# Designing an antibody Fv against a VPA1267 family protein

The starting design is an antibody Fv that sits across a largely helical face of its target, a VPA1267 family protein from Pseudomonadota. All structures and binding outcomes described here are computed, and none has been measured.

Target sequence: MANGRQLSRENFETFLVWMASKSDQDFQSLESRGVLSRTKVSRECGFSKSSLDQNPHIKKALRTLESELRDRGVLPSLVKRS

Starting design: VH: EVQLVESGGGLVQPGKSLKLSCEASGFPLGNHDMHWVRQAPGRGLESVAYIEDETGETKYADAVKGRFTVSRDNAKNLLFLQMNILKSEDTAMYYCARGEGHYSYWGQGTMVTVSS VL: DIQMTQSPSSLPASLGDRVTINCQASQDIFQNLNWYQQKPGKAPKLLIYYANRLADGVPSRFSGSGSGRDSSFTISSLESEDIGSYYCQQSDEEPFTFGPGTKLEIK

Co-folded model of the target and the binder:
Amino acid sequence: MANGRQLSRENFETFLVWMASKSDQDFQSLESRGVLSRTKVSRECGFSKSSLDQNPHIKKALRTLESELRDRGVLPSLVKRS
Amino acid sequence: EVQLVESGGGLVQPGKSLKLSCEASGFPLGNHDMHWVRQAPGRGLESVAYIEDETGETKYADAVKGRFTVSRDNAKNLLFLQMNILKSEDTAMYYCARGEGHYSYWGQGTMVTVSS
Amino acid sequence: DIQMTQSPSSLPASLGDRVTINCQASQDIFQNLNWYQQKPGKAPKLLIYYANRLADGVPSRFSGSGSGRDSSFTISSLESEDIGSYYCQQSDEEPFTFGPGTKLEIK
Repeated sequence: MANGRQLSRENFETFLVWMASKSDQDFQSLESRGVLSRTKVSRECGFSKSSLDQNPHIKKALRTLESELRDRGVLPSLVKRS
Repeated sequence: EVQLVESGGGLVQPGKSLKLSCEASGFPLGNHDMHWVRQAPGRGLESVAYIEDETGETKYADAVKGRFTVSRDNAKNLLFLQMNILKSEDTAMYYCARGEGHYSYWGQGTMVTVSS
Repeated sequence: DIQMTQSPSSLPASLGDRVTINCQASQDIFQNLNWYQQKPGKAPKLLIYYANRLADGVPSRFSGSGSGRDSSFTISSLESEDIGSYYCQQSDEEPFTFGPGTKLEIK
């Protein structure tokens, strides 16, 4: 049985491969309420939503991806934060 | 179109203060992590300061802690670097950069020279 | 802070050569590794992120690989416009620290 660090590394690598396989149209289809649906992302990557939500490397990568998708108009712009 | 423009550099004596500005256009500055990166003449790149979009949390390189303060005015789309107690080793080109994990957008830099 | 090293520090090469630059972190950074090109008098330009993903508009002759502590950057066939300095950067923990750089020159 892999330890938690090994699983976290494997899930992050799986996420990066998944991300590279997607087109802007694919990402647009995953949009929900201005963000990428974590339920759909985790299902497509093949690991639990909890594993996705609690992985600090994936959380940072999703934040970065969403920022880039907003720059390209694939996701809607966010309201300014105070 | 995303643009970053630094200003406020110049020649300053050791022990003095200087405030740098970075004007962002094409995006709301408060929705992104923002960074100051410097490069001494003939040397490599060095991260200086960081401000996180959501929390406004700041972090600093050890060499500048207690002397430099990063801040922002989100309404004016400005990022600032207040530099106090300047030393000759602070002489560098100062770049403003945007990125949550990699810096896709950089300004062209503003030069700070600390010399007697 | 995470310390980054790069080798070589200076790299003379001929046009058409395959060029490889290595980067090492002081701890495991997973794939959180970026590569930048800087030409004299210019701001750095992002080439590679997440160790192996090309930034938009970057030619396919550039590539990266690596995981853990060790990463590498390769130009498959050197062209004259590739002259400049190359920096790796870890993006695992703030502050995102850079390697010391590699100066690539035509010999």

Binder residues are marked HC (heavy chain) or LC (light chain), and unmarked residues belong to the target. Numbering runs sequentially along each chain.

The light chain covers a hydrophobic patch. LC Tyr50 rests against Phe12, Leu16, Met19 and Ala61, LC Phe30 against Arg9, Phe12 and His57, and LC Gln31 against Leu16. Around them, LC Asp28 forms a salt bridge with Arg9, LC Asn32 and LC Asp92 hydrogen-bond to His57, and the backbones of LC Ser91 and LC Asp92 bond to Lys60.

The heavy chain's contacts are more polar. HC Asp33 and HC Asp53 pair with Arg63, and HC Arg98 with Asp71. Hydrogen bonds join HC His32 to Ser67 and HC His102 to Glu68.

Each variant is built on and compared with the template, meaning the best design so far. The starting design is the first template.

## Variants

(1) What happens when LC Q31F and LC S91Y add aromatic rings to the light chain? Prediction: The modelled interface deteriorates sharply. In the template, LC Gln31 lies against Leu16 and the LC Ser91 backbone bonds to Lys60, but the variant cannot be placed reliably on the target. Neither swap can be blamed individually, and neither is kept.

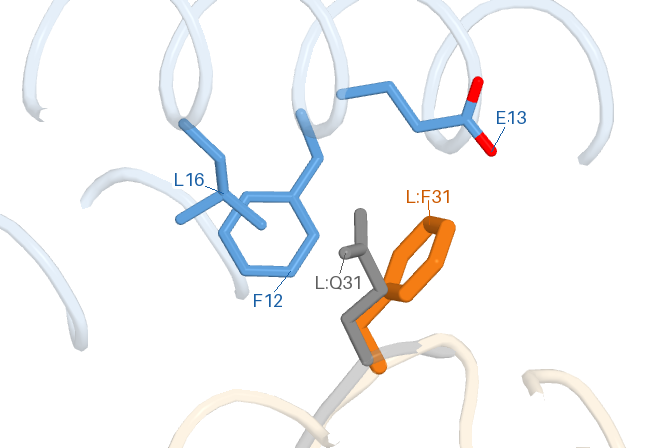
LC Q31F beside Phe12, Glu13 and Leu16, with the old side chain gray, the new one orange and target residues blue, as in all close-ups. These views use one predicted model apiece and draw its polar contacts as dashes; the discussion ignores those that don't recur across predictions.

(2) How does HC H102Y, in CDR-H3, affect the design? Prediction: Predicted binding is essentially unchanged. Tyrosine preserves the hydrogen bond that histidine makes to Glu68 and adds packing against Thr64 and Glu68. Both rings can donate a hydrogen bond, which may make them interchangeable here. The template keeps histidine.

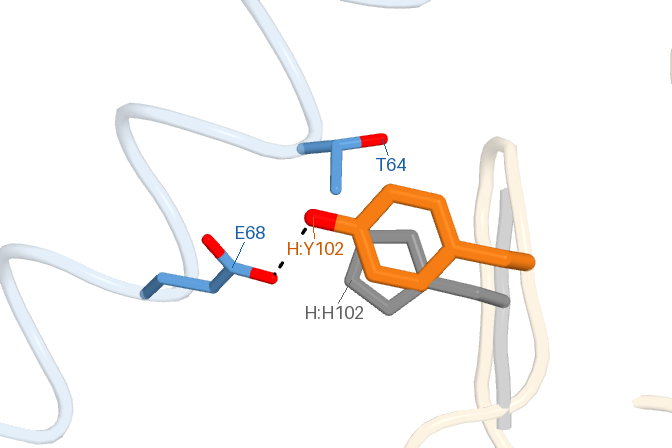
HC H102Y with target residues Thr64 and Glu68.

(3) What about changing neighbouring positions in that loop with HC G101S and HC H102R? Prediction: This variant is a poorer predicted binder. HC Gly101 originally grazes Thr64, while HC His102 bonds to Glu68. Arginine could in principle pair with that glutamate, but no dependable pose emerges to show what either new residue does. Both swaps are dropped.

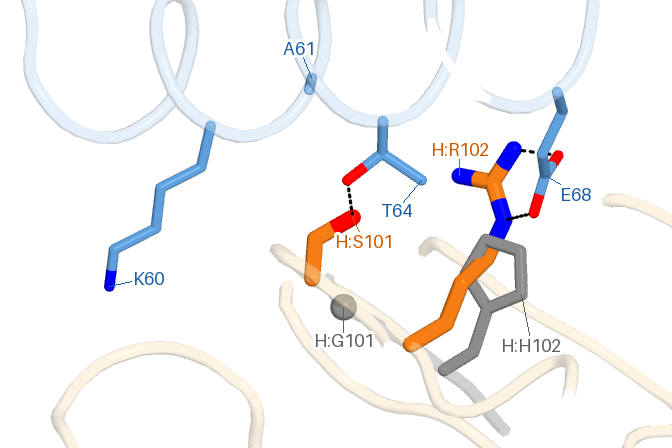
HC G101S and HC H102R with target residues Lys60, Ala61, Thr64 and Glu68.

(4) How does the CDR-L1 swap LC Q31H fare? Prediction: It is predicted to be deleterious. Glutamine leans on Leu16, whereas the histidine variant has an uncertain placement. A polar ring may be an awkward neighbour for leucine, although there are no reliable new contacts to confirm this. The template stands.

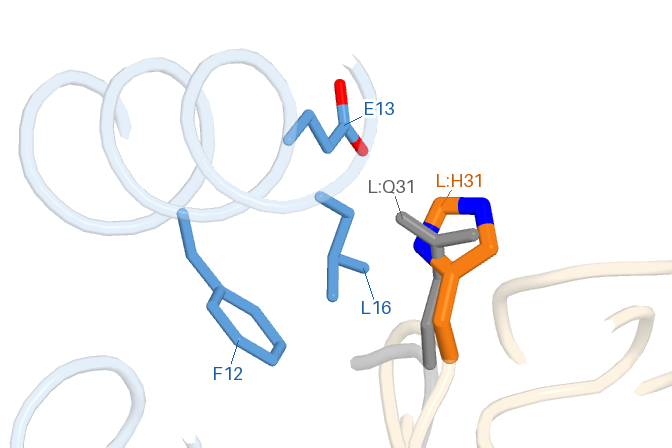
LC Q31H with target residues Phe12, Glu13 and Leu16.

(5) What follows from LC S91N, in CDR-L3? Prediction: Predicted binding is reduced. Serine bonds to Lys60 through its backbone, which asparagine also has, yet the variant finds no convincing pose. Since the tyrosine-containing variant 1 also falls behind, this position may have room only for a small side chain. Serine stays.

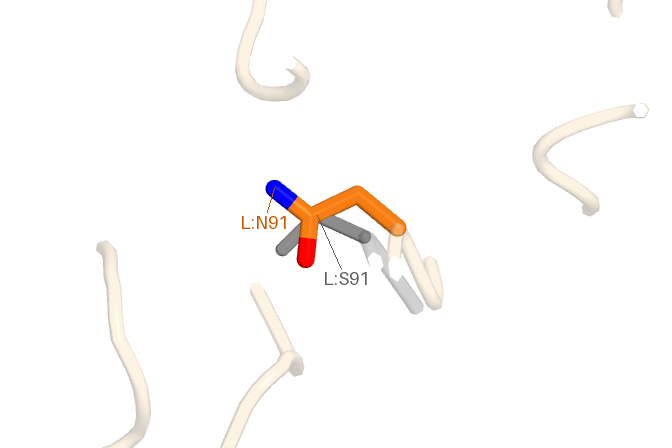
LC S91N laid onto the template's pose, with no target residue close enough to draw.

(6) What is the effect of LC R53I, in CDR-L2? Prediction: The variant is expected to be a much weaker binder. Arginine only brushes Met19 and Ala20, but with isoleucine the Fv no longer has a well-defined position on the target. Such light contacts do not explain so large a loss. The swap is discarded.

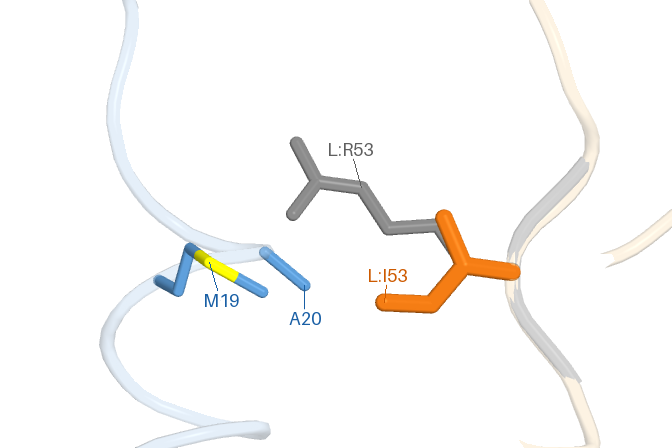
LC R53I laid onto the template's pose, with target residues Met19 and Ala20.

(7) How do LC Q31M and LC R53Y perform together? Prediction: Predicted binding is greatly reduced. The original residues border the hydrophobic patch, LC Gln31 at Leu16 and LC Arg53 near Met19 and Ala20. Methionine and tyrosine look chemically suited to that surface, but the variant gives no trustworthy pose and their effects cannot be separated. Neither goes forward.

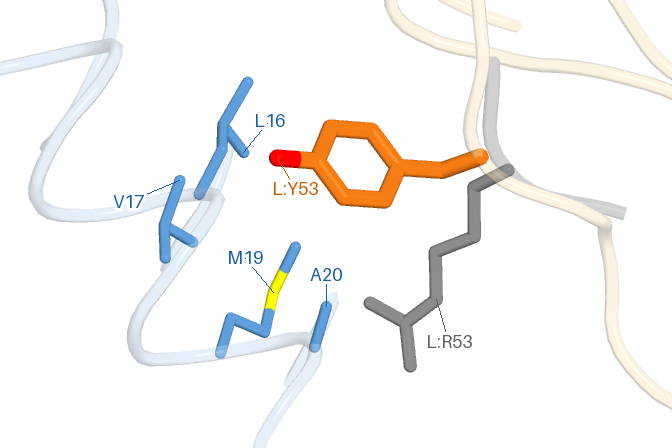
LC R53Y with target residues Leu16, Val17, Met19 and Ala20.

(8) What does LC D28N, an acid-to-amide swap in CDR-L1, do? Prediction: It makes a far poorer predicted binder. Aspartate forms a salt bridge with Arg9, and the asparagine variant cannot be positioned with confidence. Because the two side chains are nearly the same size and shape, the lost negative charge is the likely cause. Aspartate is retained.

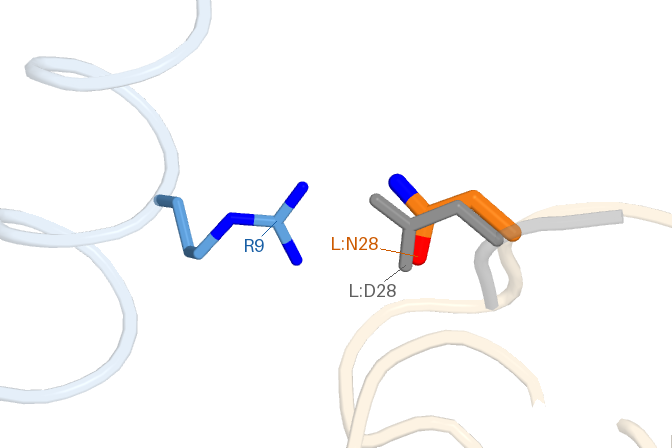
LC D28N laid onto the template's pose, with target residue Arg9.

(9) How does the design respond to HC T55D, in CDR-H2? Prediction: The swap is predicted to be neutral. Neither threonine nor aspartate makes lasting contact with the target, so the added charge apparently has no partner. The template remains as it is.

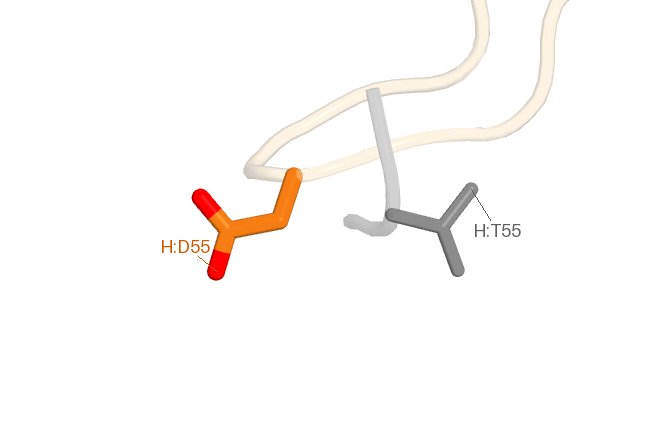
HC T55D, with no target residue close enough to draw.

(10) What results from pairing HC D53E with LC Q31F? Prediction: The modelled interface is about as good as before. HC Glu53 preserves the aspartate's salt bridge to Arg63. LC Phe31 reaches Phe12 and Glu13 as well as Leu16, while HC Glu100 loses its packing against Thr64. Phenylalanine is thus tolerated in this pairing, which points toward LC S91Y as the trouble in variant 1 without proving it. The pair is not adopted.

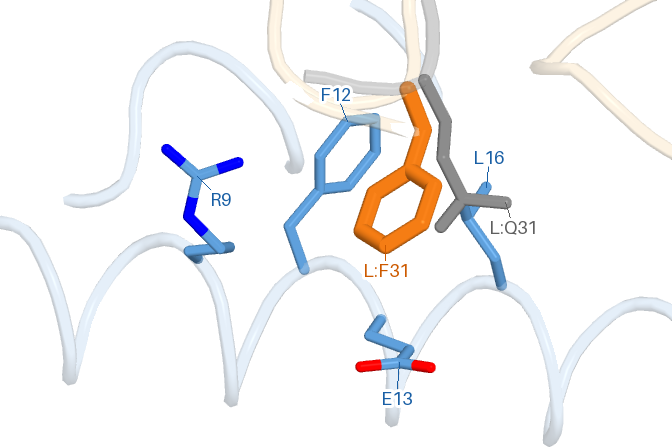
LC Q31F with target residues Arg9, Phe12, Glu13 and Leu16.

(11) What happens with LC Y50R, in CDR-L2? Prediction: This swap is predicted to be strongly deleterious. The tyrosine ring lies against Phe12, Leu16, Met19 and Ala61, while the arginine variant has no reliable binding pose. A flexible, charged side chain is probably a poor substitute for a ring on so nonpolar a surface. Tyrosine stays.

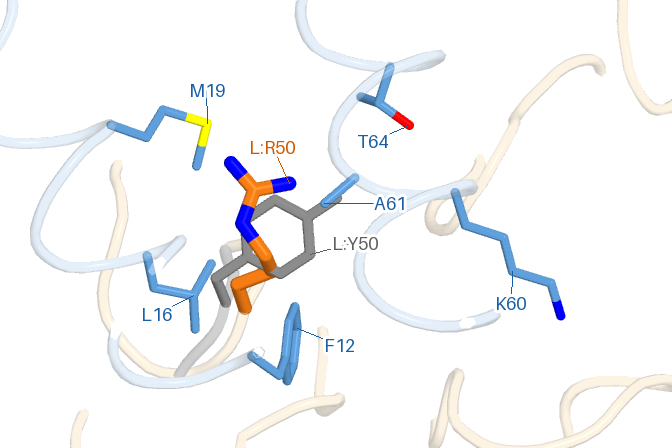
LC Y50R with target residues Phe12, Leu16, Met19, Lys60, Ala61 and Thr64.

(12) How does the combination of HC D53Y and LC Q31A fare? Prediction: Predicted binding is improved. HC Tyr53 gives up the salt bridge to Arg63 and instead packs against Arg63 and Leu78. LC Ala31 only skims Phe12 and Leu16, where glutamine rested on Leu16. Elsewhere, HC His32 gains packing against Ser67, and the LC Ser91 backbone loses its bond to Lys60. A ring can lie along an arginine and meet a leucine too, which may help, but neither swap is tested alone. Both are carried into the new template.

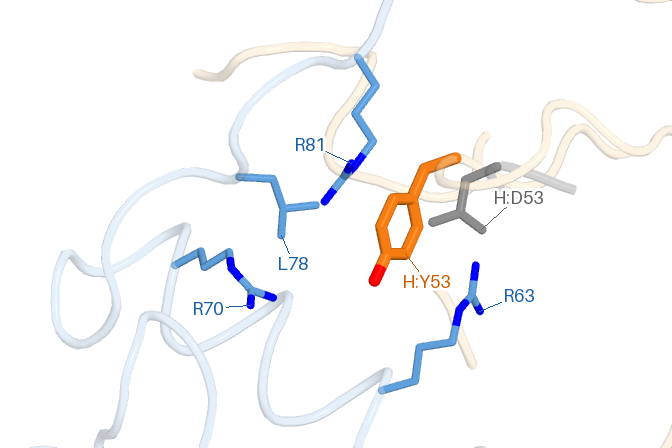
HC D53Y with target residues Arg63, Arg70, Leu78 and Arg81.

(13) What comes of HC Y103F, which removes a hydroxyl group in CDR-H3? Prediction: The variant is a better predicted binder. Neither ring is in steady contact with the target, so the contacts do not explain the gain. An indirect effect on loop shape or on packing within the Fv is possible. This variant becomes the template.

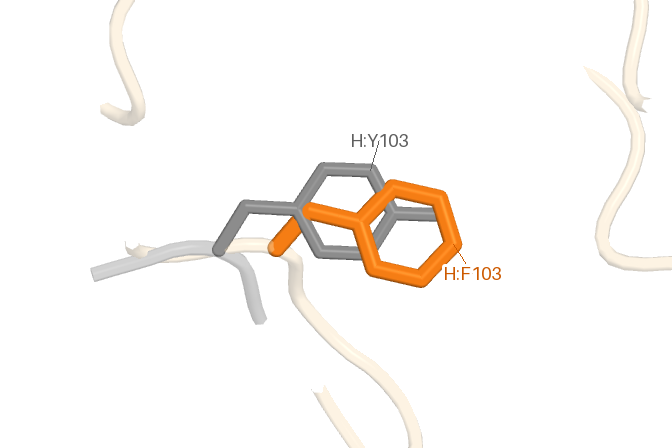
HC Y103F, with no target residue close enough to draw.

(14) How do HC G101S and LC R53I behave on this template? Prediction: Together they are predicted to be neutral. HC Ser101 packs against and hydrogen-bonds to Thr64, which glycine hardly reaches. LC Arg53 by now lies against Leu16 and bonds to its backbone, and isoleucine trades those contacts for packing against Ala20. Among other shifts, LC Ser67 gains a hydrogen bond to Glu13 and HC Asn31 loses one to the Leu78 backbone, so gains and losses may cancel. The contrast with variant 6 suggests that the effect of LC R53I depends on the rest of the sequence. Neither swap is kept.

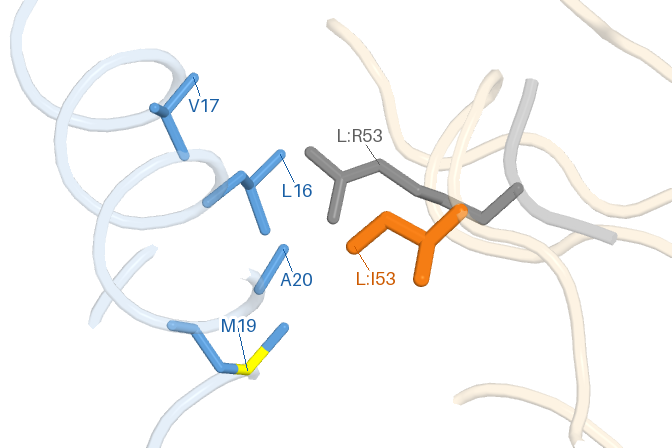
LC R53I with target residues Leu16, Val17, Met19 and Ala20.

(15) What about HC H102Y together with LC E93D, in CDR-L3? Prediction: Predicted binding stays about level. HC His102 makes only glancing contact with Thr64 and Glu68 in this template, whereas tyrosine packs against Thr64 and bonds to Glu68. LC Asp93 just reaches Lys60, where the glutamate has no steady contact, and the LC Asp92 backbone gains a bond to that lysine. As in variant 2, extra contacts bring no clear advantage, and the template stands.

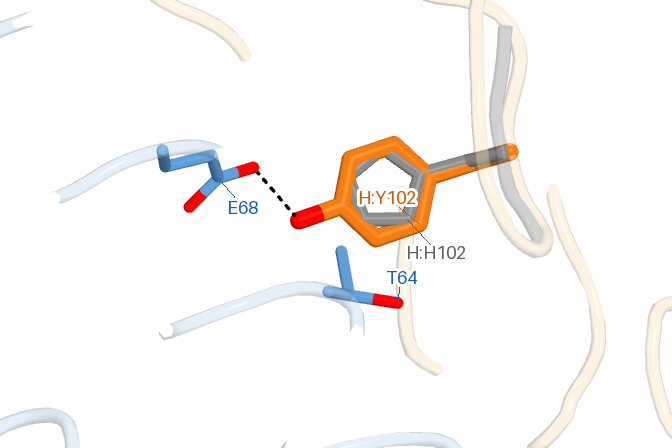
HC H102Y with target residues Thr64 and Glu68.

(16) What is the effect of HC S104K, near the end of CDR-H3? Prediction: The variant is expected to be a weaker binder. Neither serine nor lysine steadily touches the target, and new packing of LC Arg53 against Ala20 does not account for the decline. A long, charged side chain might disturb the base of the loop. The swap is dropped.

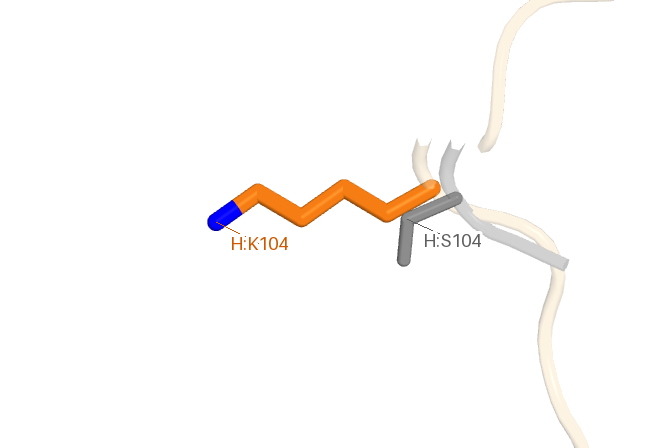
HC S104K, with no target residue close enough to draw.

## The final design

The best design is variant 13, which carries HC D53Y, HC Y103F and LC Q31A. It is a far better predicted binder than the starting design, although confidence in its modelled interface is only moderate.

Final design: VH: EVQLVESGGGLVQPGKSLKLSCEASGFPLGNHDMHWVRQAPGRGLESVAYIEYETGETKYADAVKGRFTVSRDNAKNLLFLQMNILKSEDTAMYYCARGEGHFSYWGQGTMVTVSS VL: DIQMTQSPSSLPASLGDRVTINCQASQDIFANLNWYQQKPGKAPKLLIYYANRLADGVPSRFSGSGSGRDSSFTISSLESEDIGSYYCQQSDEEPFTFGPGTKLEIK

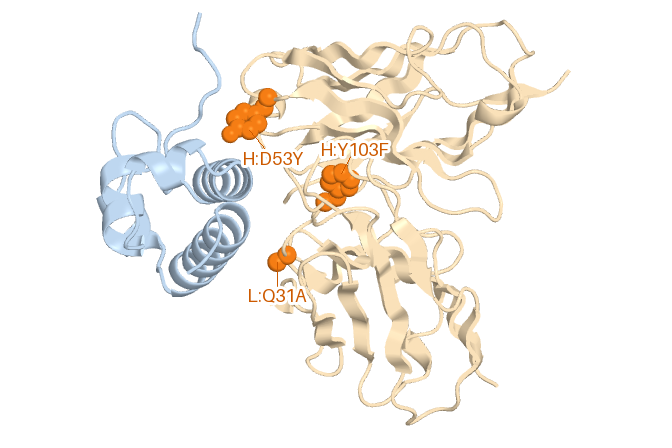
The whole final complex, with the target pale blue, the binder pale orange and the side chains that differ from the start shown as orange spheres.

## What this target wants from a binder

On the light chain, the predictions favor aromatic side chains over the hydrophobic patch, with LC Tyr50 on Phe12, Leu16 and Met19, and LC Phe30 reaching from Arg5 to Phe12 and His57. They also favor a negative charge at LC Asp28, which pairs with Arg5 and Arg9 in the final model. LC Asn32 and LC Asp92 bond to His57, and LC Glu94 pairs with Lys60. Of these positions, only LC 28 and LC 50 are tested by swaps.

On the heavy chain, the favored arrangement surrounds Arg63 with the acids HC Asp33, HC Glu52 and HC Glu54, plus the ring of HC Tyr53, which also meets Leu78. Support for that tyrosine comes jointly with a small alanine at LC 31. HC Arg98 and HC His32 engage Asp71, and HC Asn31 hydrogen-bonds to the loop from Ser77 to Val79. Phenylalanine is preferred to tyrosine at HC 103 despite having no steady target contact.

The predictions argue against neutralizing LC Asp28, enlarging LC Ser91, or placing arginine at LC 50, histidine at LC 31 or lysine at HC 104. LC Arg53 is safest kept, since its replacement is tolerated in only one of the settings tried. Added contacts at HC 101 or HC 102 are not in themselves a reason to expect stronger binding.